# Minibinder mutants against Culicoides CSON001462

The target was the CSON001462 protein from Culicoides.

Target sequence: MKFLITLSIIVAGVLAGPPPPEMVKIITDCLASSALTATPDEVKDILHMKVPIDSQPKKCFIKCFGEKTFVLDNAGKPNSTFLKSAQLPHCFDKTKMTDAVITECGAKTGATPCDVGFEVGKCLWEKAGNPMESSEEE

Starting binder: PFPASSANNEALQLTIIYYVFMSPGKMSDEDYEELKQRVRDSDLSEEKKEELLDELERAYRRLNQ

Here is the predicted structure of the unmutated complex.
Amino acid sequence: MKFLITLSIIVAGVLAGPPPPEMVKIITDCLASSALTATPDEVKDILHMKVPIDSQPKKCFIKCFGEKTFVLDNAGKPNSTFLKSAQLPHCFDKTKMTDAVITECGAKTGATPCDVGFEVGKCLWEKAGNPMESSEEE
Amino acid sequence: PFPASSANNEALQLTIIYYVFMSPGKMSDEDYEELKQRVRDSDLSEEKKEELLDELERAYRRLNQ
């Protein structure tokens, strides 16, 4: 009974698609939880891995972002159902997001949960990333 | 009071990052025009506005091809 009314509200939000305010909240929440201080330009560079990811706050941010956007599951491993879905973000190349890549990237390890999430995310980005001509074309 | 703060400017820039990085589909004309207007109405420098408008246009073209 109590959850049926709230489910109707949630479904309506999902049908409206992922609104920009929700993505802003994901990023701001992950900056706070990882204790990372970054400007929007720095966030962009971190997510595209254009800068060294050489600190725990940066790694924790990447783990948090991946989990909140469903790229990673709750264990910090590749979310294969989402990664194979039609909802895969255009930053990934669907033709490169194969079962072999998901299995390989899921085997990444690290000293902390943030290191694991970072290594998995880095692997997925390196093997199946599709940077949409953001600034790399010469 | 509505602040001319960096928080509003940051939210706008993060919204544009969403369309460049995480959007699974096309950017609607309504979203595109709204974001352009938010950039124009912001208190960012003219150089930064031009940069963001250029990034937004590139994202719009690529997402709608």

All structures and binding effects here were computed rather than measured, and may be mistaken.

## 1. Lys48Ser and Arg62Lys

Predicted binding was unchanged, and the starting design remained the running best. In the binder's third helix, Ser48 gave up a salt bridge with target Asp41. Lys62 packed against target Met132 and hydrogen-bonded to the backbone of target Pro131, where arginine had only grazed the surface. Loss and gain may have cancelled.

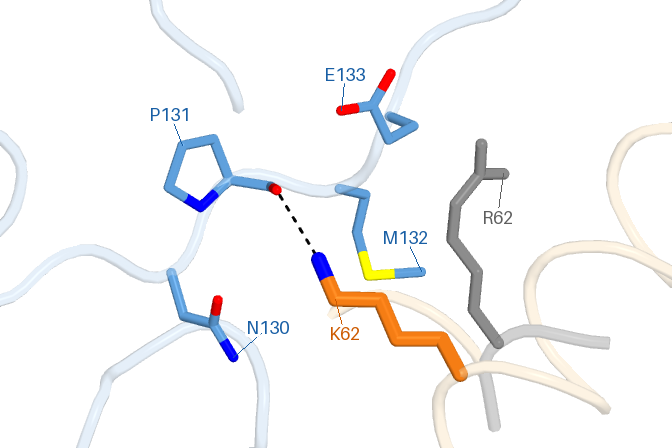
Arg62Lys beside target Pro131 and Met132, with the old side chain gray, the new one orange and target residues blue. Dashes in these pictures mark polar contacts in a single prediction; some don't hold up in repeat predictions, and the text doesn't count them.

## 2. Ala7Pro

This replacement made no appreciable difference to predicted binding and was not kept. The pose shifted, but neither residue at this loop position made lasting contact with the target.

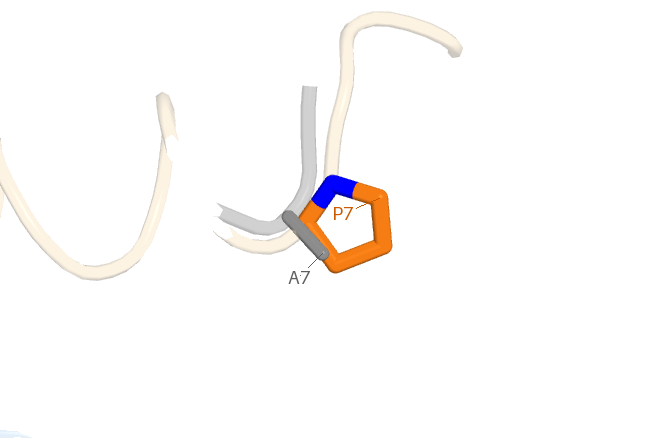
Ala7Pro, with the old binder laid onto the new pose and no target residue close enough to draw.

## 3. Ile17Arg and Pro24Leu

The mutant was predicted to bind worse and was dropped. Ile17, in the first helix, had rested against target Lys44, while the loop residue Pro24 had touched target Gln87 and hydrogen-bonded through its backbone to target His90. Arginine beside lysine might be repelled, but the mutant had no reliable pose to support an explanation.

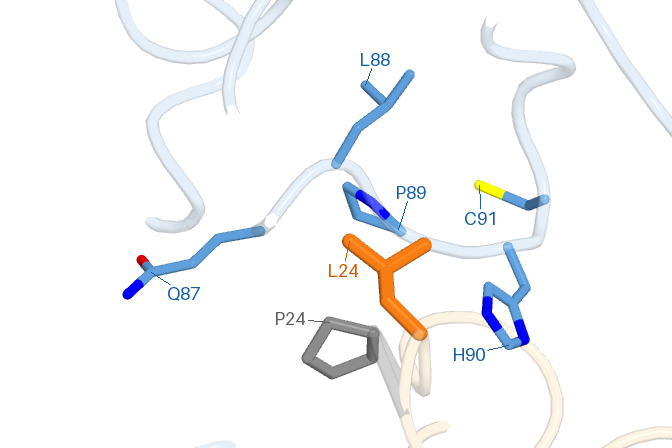
Pro24Leu near target Gln87 and His90, laid onto the earlier design's pose.

## 4. Leu14Val and Tyr18Met

Predicted binding stayed about level, so the running best stood. The pose moved, yet Val14 in the first helix retained leucine's contacts with target Val24, Ile27 and Pro40. A turn along, Met18 lost the hydrogen bond to the target's Pro18 backbone but reached its Ile27 and Phe65 as well as Met23, perhaps compensating.

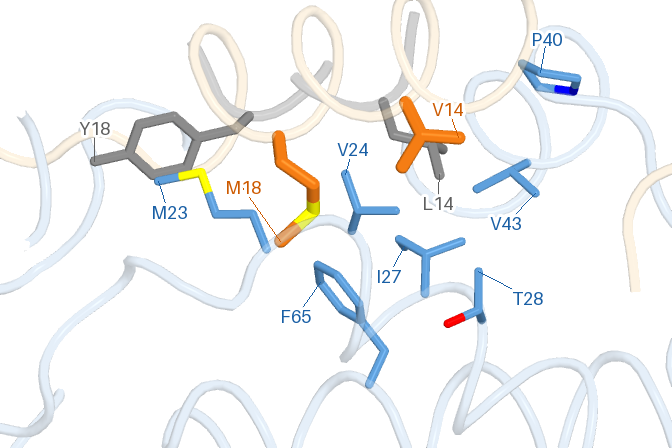
Leu14Val and Tyr18Met among target Met23, Val24, Ile27, Pro40 and Phe65.

## 5. Leu14Tyr

This mutant was expected to be a much stronger binder and became the running best. Tyrosine preserved the contacts with target Val24, Ile27 and Pro40 and extended to Thr28 and Val43. Its broad ring probably covered this largely nonpolar patch more fully than leucine could.

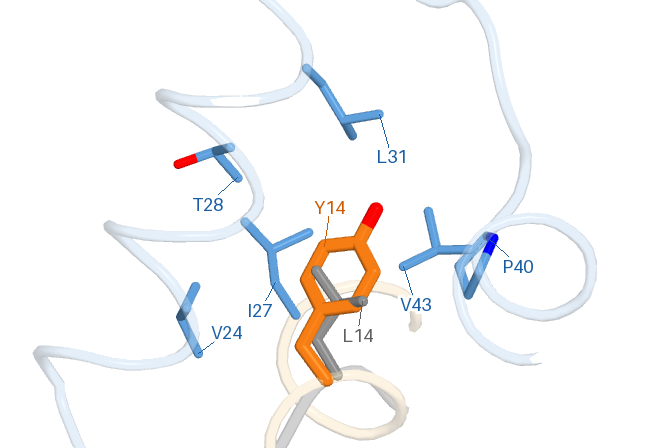
Leu14Tyr against target Val24, Ile27, Thr28, Pro40 and Val43.

## 6. Thr15Tyr and Met22Leu

The predicted effect was negative, and both replacements in the first helix were discarded. Tyr15 packed against target Pro19 and Val24, where threonine had made only glancing contact. Leu22 kept methionine's partners, target Met23, Phe65, Thr69 and Pro89. A branched side chain may have fitted less comfortably, but the contacts did not explain the decline.

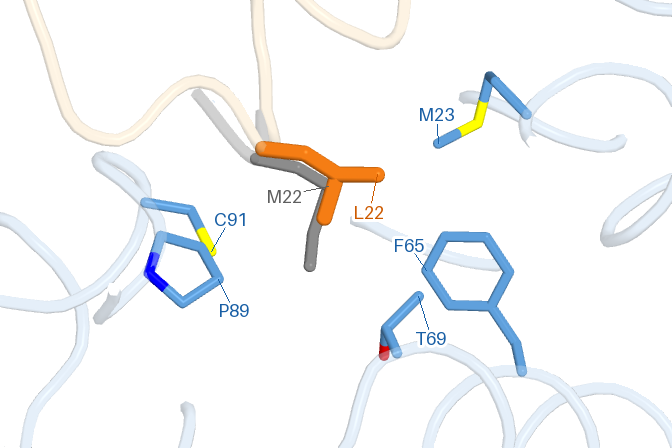
Met22Leu among target Met23, Phe65, Thr69 and Pro89.

## 7. Pro24Arg and Glu34Lys

This pair was predicted to diminish binding and was set aside. Arg24 still touched target Gln87, and position 34, in the second helix, had no stable target contact before or after. Lost loop rigidity or the added positive charge could have been responsible.

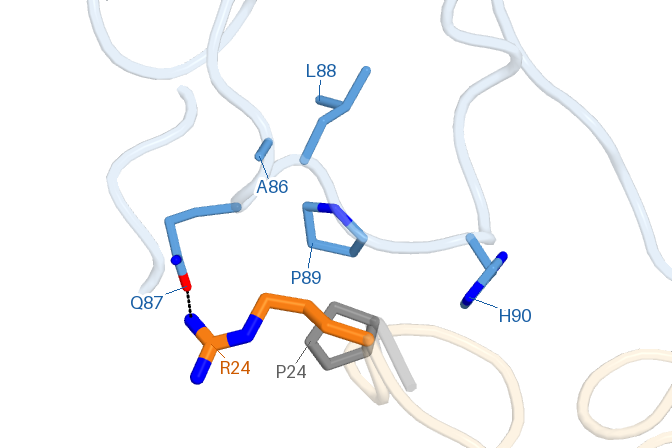
Pro24Arg beside target Gln87.

## 8. Tyr18Phe

Predicted binding was reduced, so the binder kept Tyr18. Tyrosine had packed against target Pro20 and Met23; phenylalanine left Pro20 and met target Pro18, Met23, Ile26, Ile27, Phe65 and Thr69. Meanwhile binder Met22 lost touch with target Met23. Wider contact did not help, and the missing hydroxyl was an incomplete explanation, since methionine had been tolerated in mutant 4.

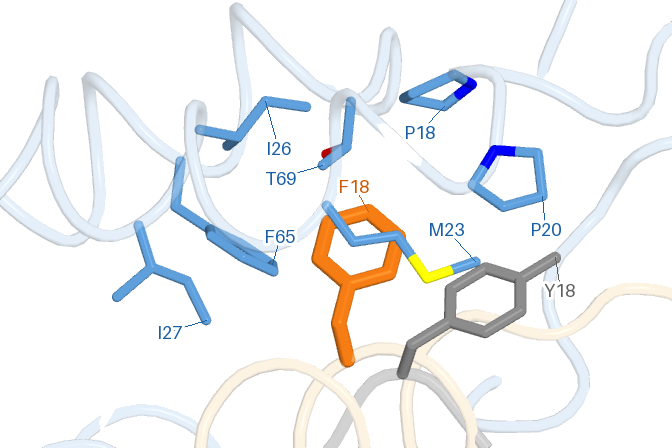
Tyr18Phe among target Pro18, Pro20, Met23, Ile26, Ile27, Phe65 and Thr69.

## 9. Ser6Val and Arg62Gln

The mutant was predicted to bind better and took over as the running best. Loop position 6 stayed clear of the target. Gln62 only brushed target His90 and Asn130, surrendering arginine's packing and hydrogen bond at target Met132. Binder Pro3 newly met target Pro21, which may have helped, though neither replacement could be credited alone.

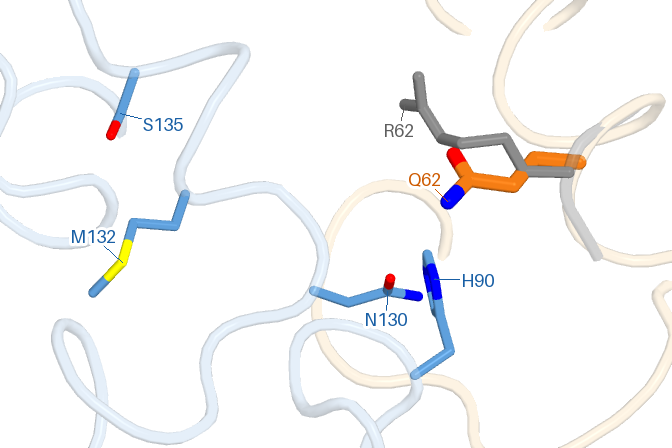
Arg62Gln near target His90, Asn130 and Met132.

## 10. Pro3Arg and Glu55Met

The predicted effect was strongly negative, and neither replacement was retained. Arg3 lost the loop's contact with target Pro21. In the third helix, Met55 still lay against target Lys44 but could not form glutamate's salt bridge, and binder Glu51 lost its bridge to that lysine too. Leaving the charge unpaired was plausibly part of the cost.

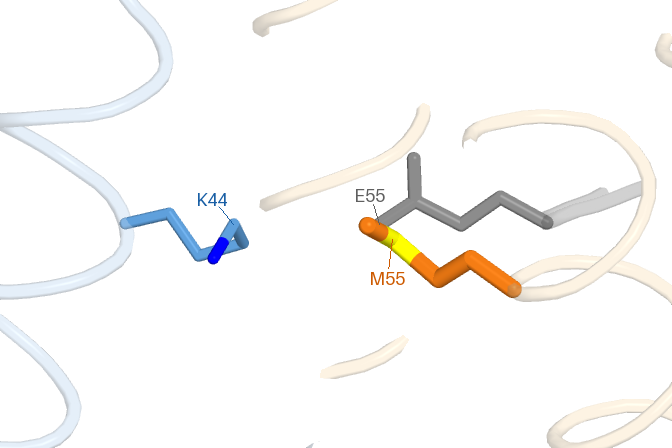
Glu55Met beside target Lys44.

## 11. Met22Ile and Pro24Ala

This mutant was expected to be a weaker binder and went no further. Ile22 held on to target Met23, Phe65 and Pro89 but no longer reached Thr69, while Ala24 still touched target Gln87. Shorter reach at 22 or a looser loop at 24 could each have mattered.

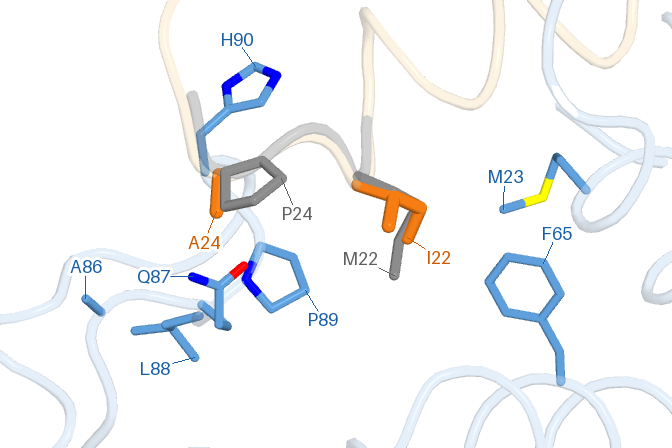
Met22Ile and Pro24Ala near target Met23, Phe65, Gln87 and Pro89.

## 12. Ile17Leu and Ser23Ala

These replacements were predicted to boost binding, and the mutant became the running best. Leu17 stayed against target Lys44 and added target Met23, suggesting a better nonpolar fit. In the loop, Ala23 kept the backbone-to-backbone hydrogen bond with target His90, which needed no serine hydroxyl. Their separate contributions were not resolved.

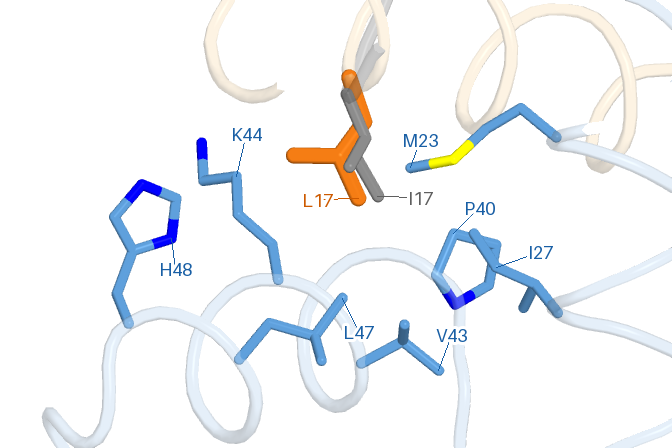
Ile17Leu between target Met23 and Lys44.

## 13. Thr15Asp and Gln62Lys

Predicted binding was essentially the same, and the running best was retained. Asp15 lost threonine's packing on target Pro20 and only skimmed target Val24. Lys62, like glutamine, made faint contacts around target His90. Both positions seemed peripheral enough to accept a charge.

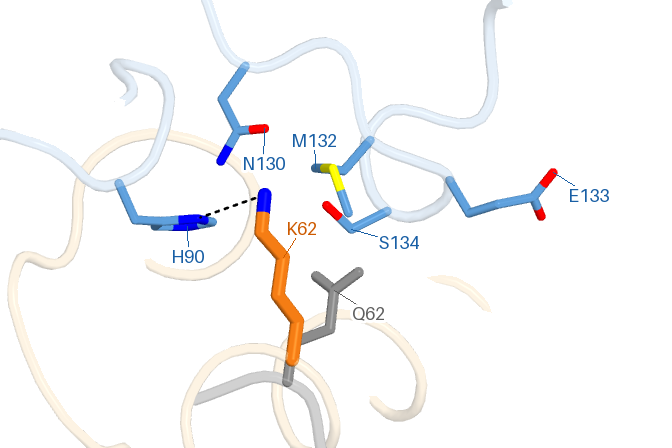
Gln62Lys near target His90, Asn130 and Met132.

## 14. Glu10Val and Tyr14Phe

The mutant was predicted to bind worse and was not adopted. Val10, in the first helix, still rested on target Pro40, and Phe14 matched tyrosine's contacts with target Val24, Ile27, Pro40 and Val43. The tyrosine hydroxyl or the glutamate may have mattered, but the contacts revealed no cause.

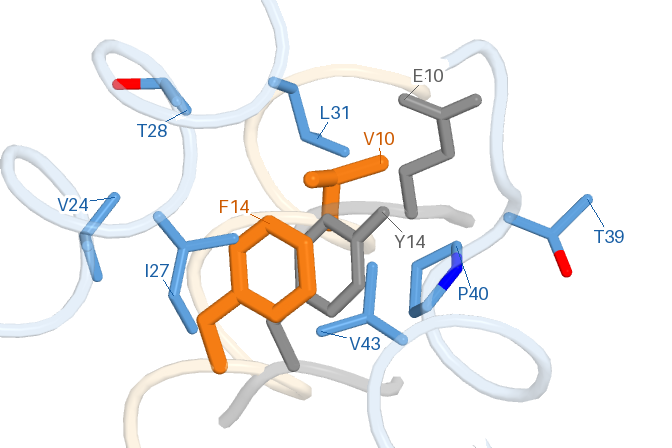
Glu10Val and Tyr14Phe near target Val24, Ile27, Pro40 and Val43.

## 15. Tyr14Ser

Predicted binding was sharply reduced, and Tyr14 stayed. No dependable pose emerged for the mutant. Serine offered a hydroxyl without the bulk, and presumably left the patch around target Val24, Ile27, Pro40 and Val43 uncovered.

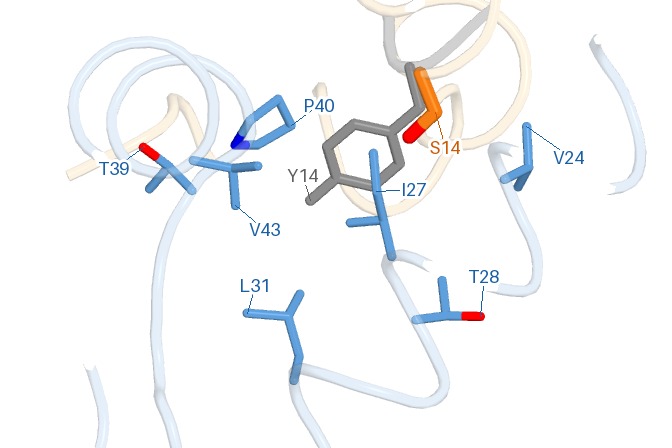
Tyr14Ser near target Val24, Ile27, Pro40 and Val43, laid onto the earlier design's pose.

## 16. Glu10Ala and Ala23Gly

This pair was predicted to diminish binding greatly and was rejected. Ala10 scarcely reached target Pro40. Gly23 still hydrogen-bonded to target His90, but binder Val20 lost its bond to that residue, Pro24 left target Gln87, and Leu17 left target Met23. Glycine's flexibility may have unsettled the end of the helix, although the shorter side chain at 10 could also have contributed.

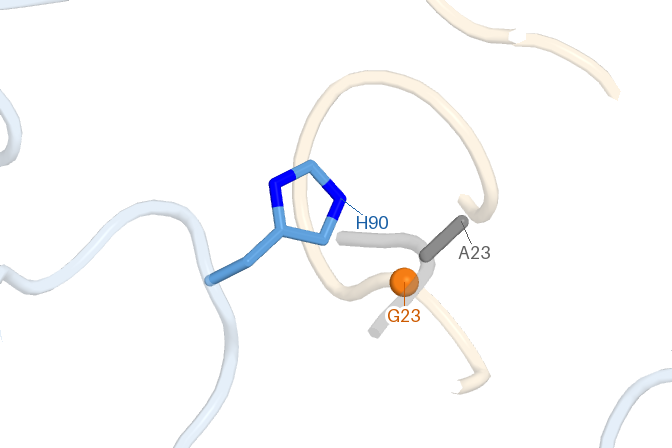
Ala23Gly beside target His90.

## 17. Gln13Phe

The predicted effect was negative, so the running best kept Gln13. In the first helix, phenylalanine added target Asp41 and Lys44 to glutamine's contact with Pro40. A nonpolar ring may have suited these charged residues poorly, screening them from water without offering a polar partner.

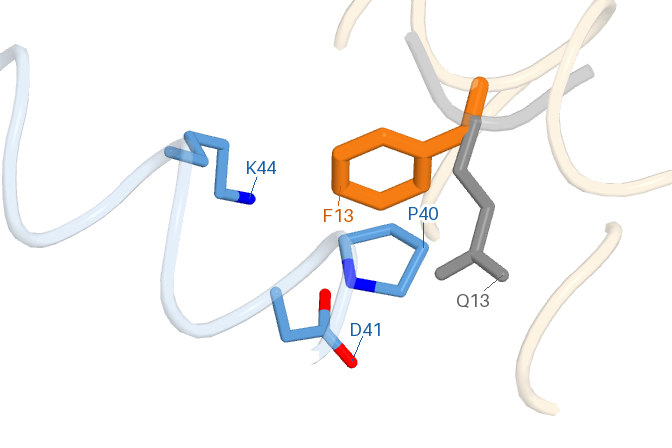
Gln13Phe against target Pro40, Asp41 and Lys44.

## 18. Val20Ala and Met22Lys

This mutant was expected to be a far weaker binder and was dropped. Ala20 lost the backbone hydrogen bond to target His90. Lys22 abandoned target Met23, Phe65, Thr69 and Pro89 for His90, and binder Phe21 lost target Trp125. The mostly nonpolar pocket probably disfavored a charge, though lysine was not tested alone.

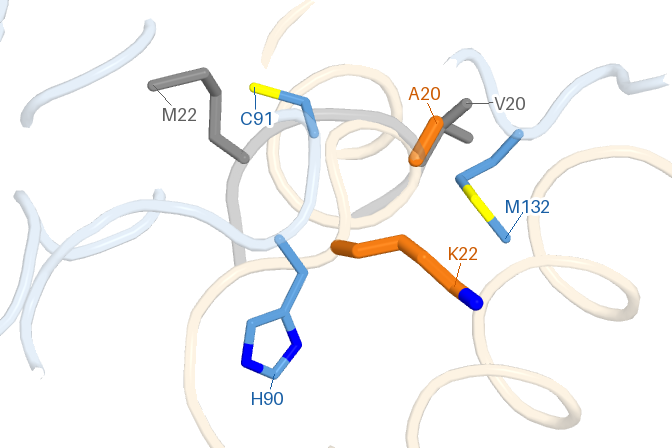
Val20Ala and Met22Lys near target His90, Cys91 and Met132, with the old binder laid onto the new pose.

## What the predictions favor

The overall best was mutant 12, carrying Ser6Val, Leu14Tyr, Ile17Leu, Ser23Ala and Arg62Gln. It had a confidently modelled interface and was predicted to bind far better than the starting design.

Final binder: PFPASVANNEALQYTILYYVFMAPGKMSDEDYEELKQRVRDSDLSEEKKEELLDELERAYRQLNQ

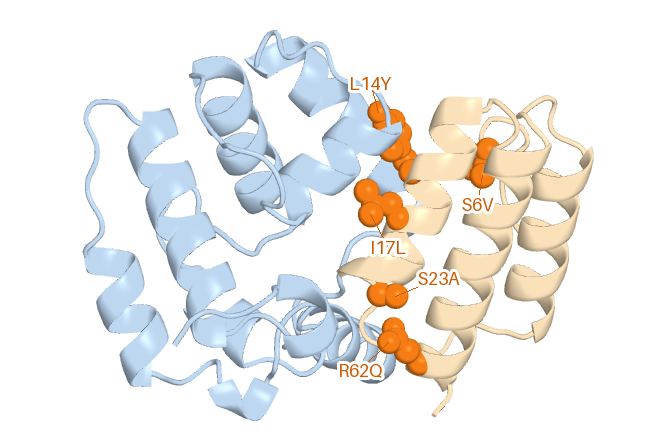
The final complex, with the target pale blue, the binder pale orange and side chains that differ from the start as orange spheres.

The predictions favor a first helix that presents large, mostly nonpolar side chains. The clearest preference is for tyrosine at binder position 14, covering target Val24, Ile27, Pro40 and Val43. Alongside it, the favored design has Leu17 against target Met23 and Lys44, Tyr18 by target Pro18 and Pro20, and Met22 in the pocket lined by target Met23, Phe65, Thr69 and Pro89. Binder Phe21, never replaced, meets target Leu47, His48, Cys91 and Trp125.

Where that helix ends, the models favor backbone hydrogen bonds to target His90 and Cys91, with Ala23 and Pro24 in the binder's loop. At the polar edge, they favor keeping binder Glu10 and Gln13 by target Pro40, and an acidic residue at 55 to pair with target Lys44.

The predictions argue against serine at binder position 14 and phenylalanine at 13 or 18. On the weaker evidence of paired replacements, they also discourage positive charge at 17 or 22, branching at 22, glycine at 23 and loss of Pro3 or Pro24. Extra contacts alone did not ensure better predicted binding.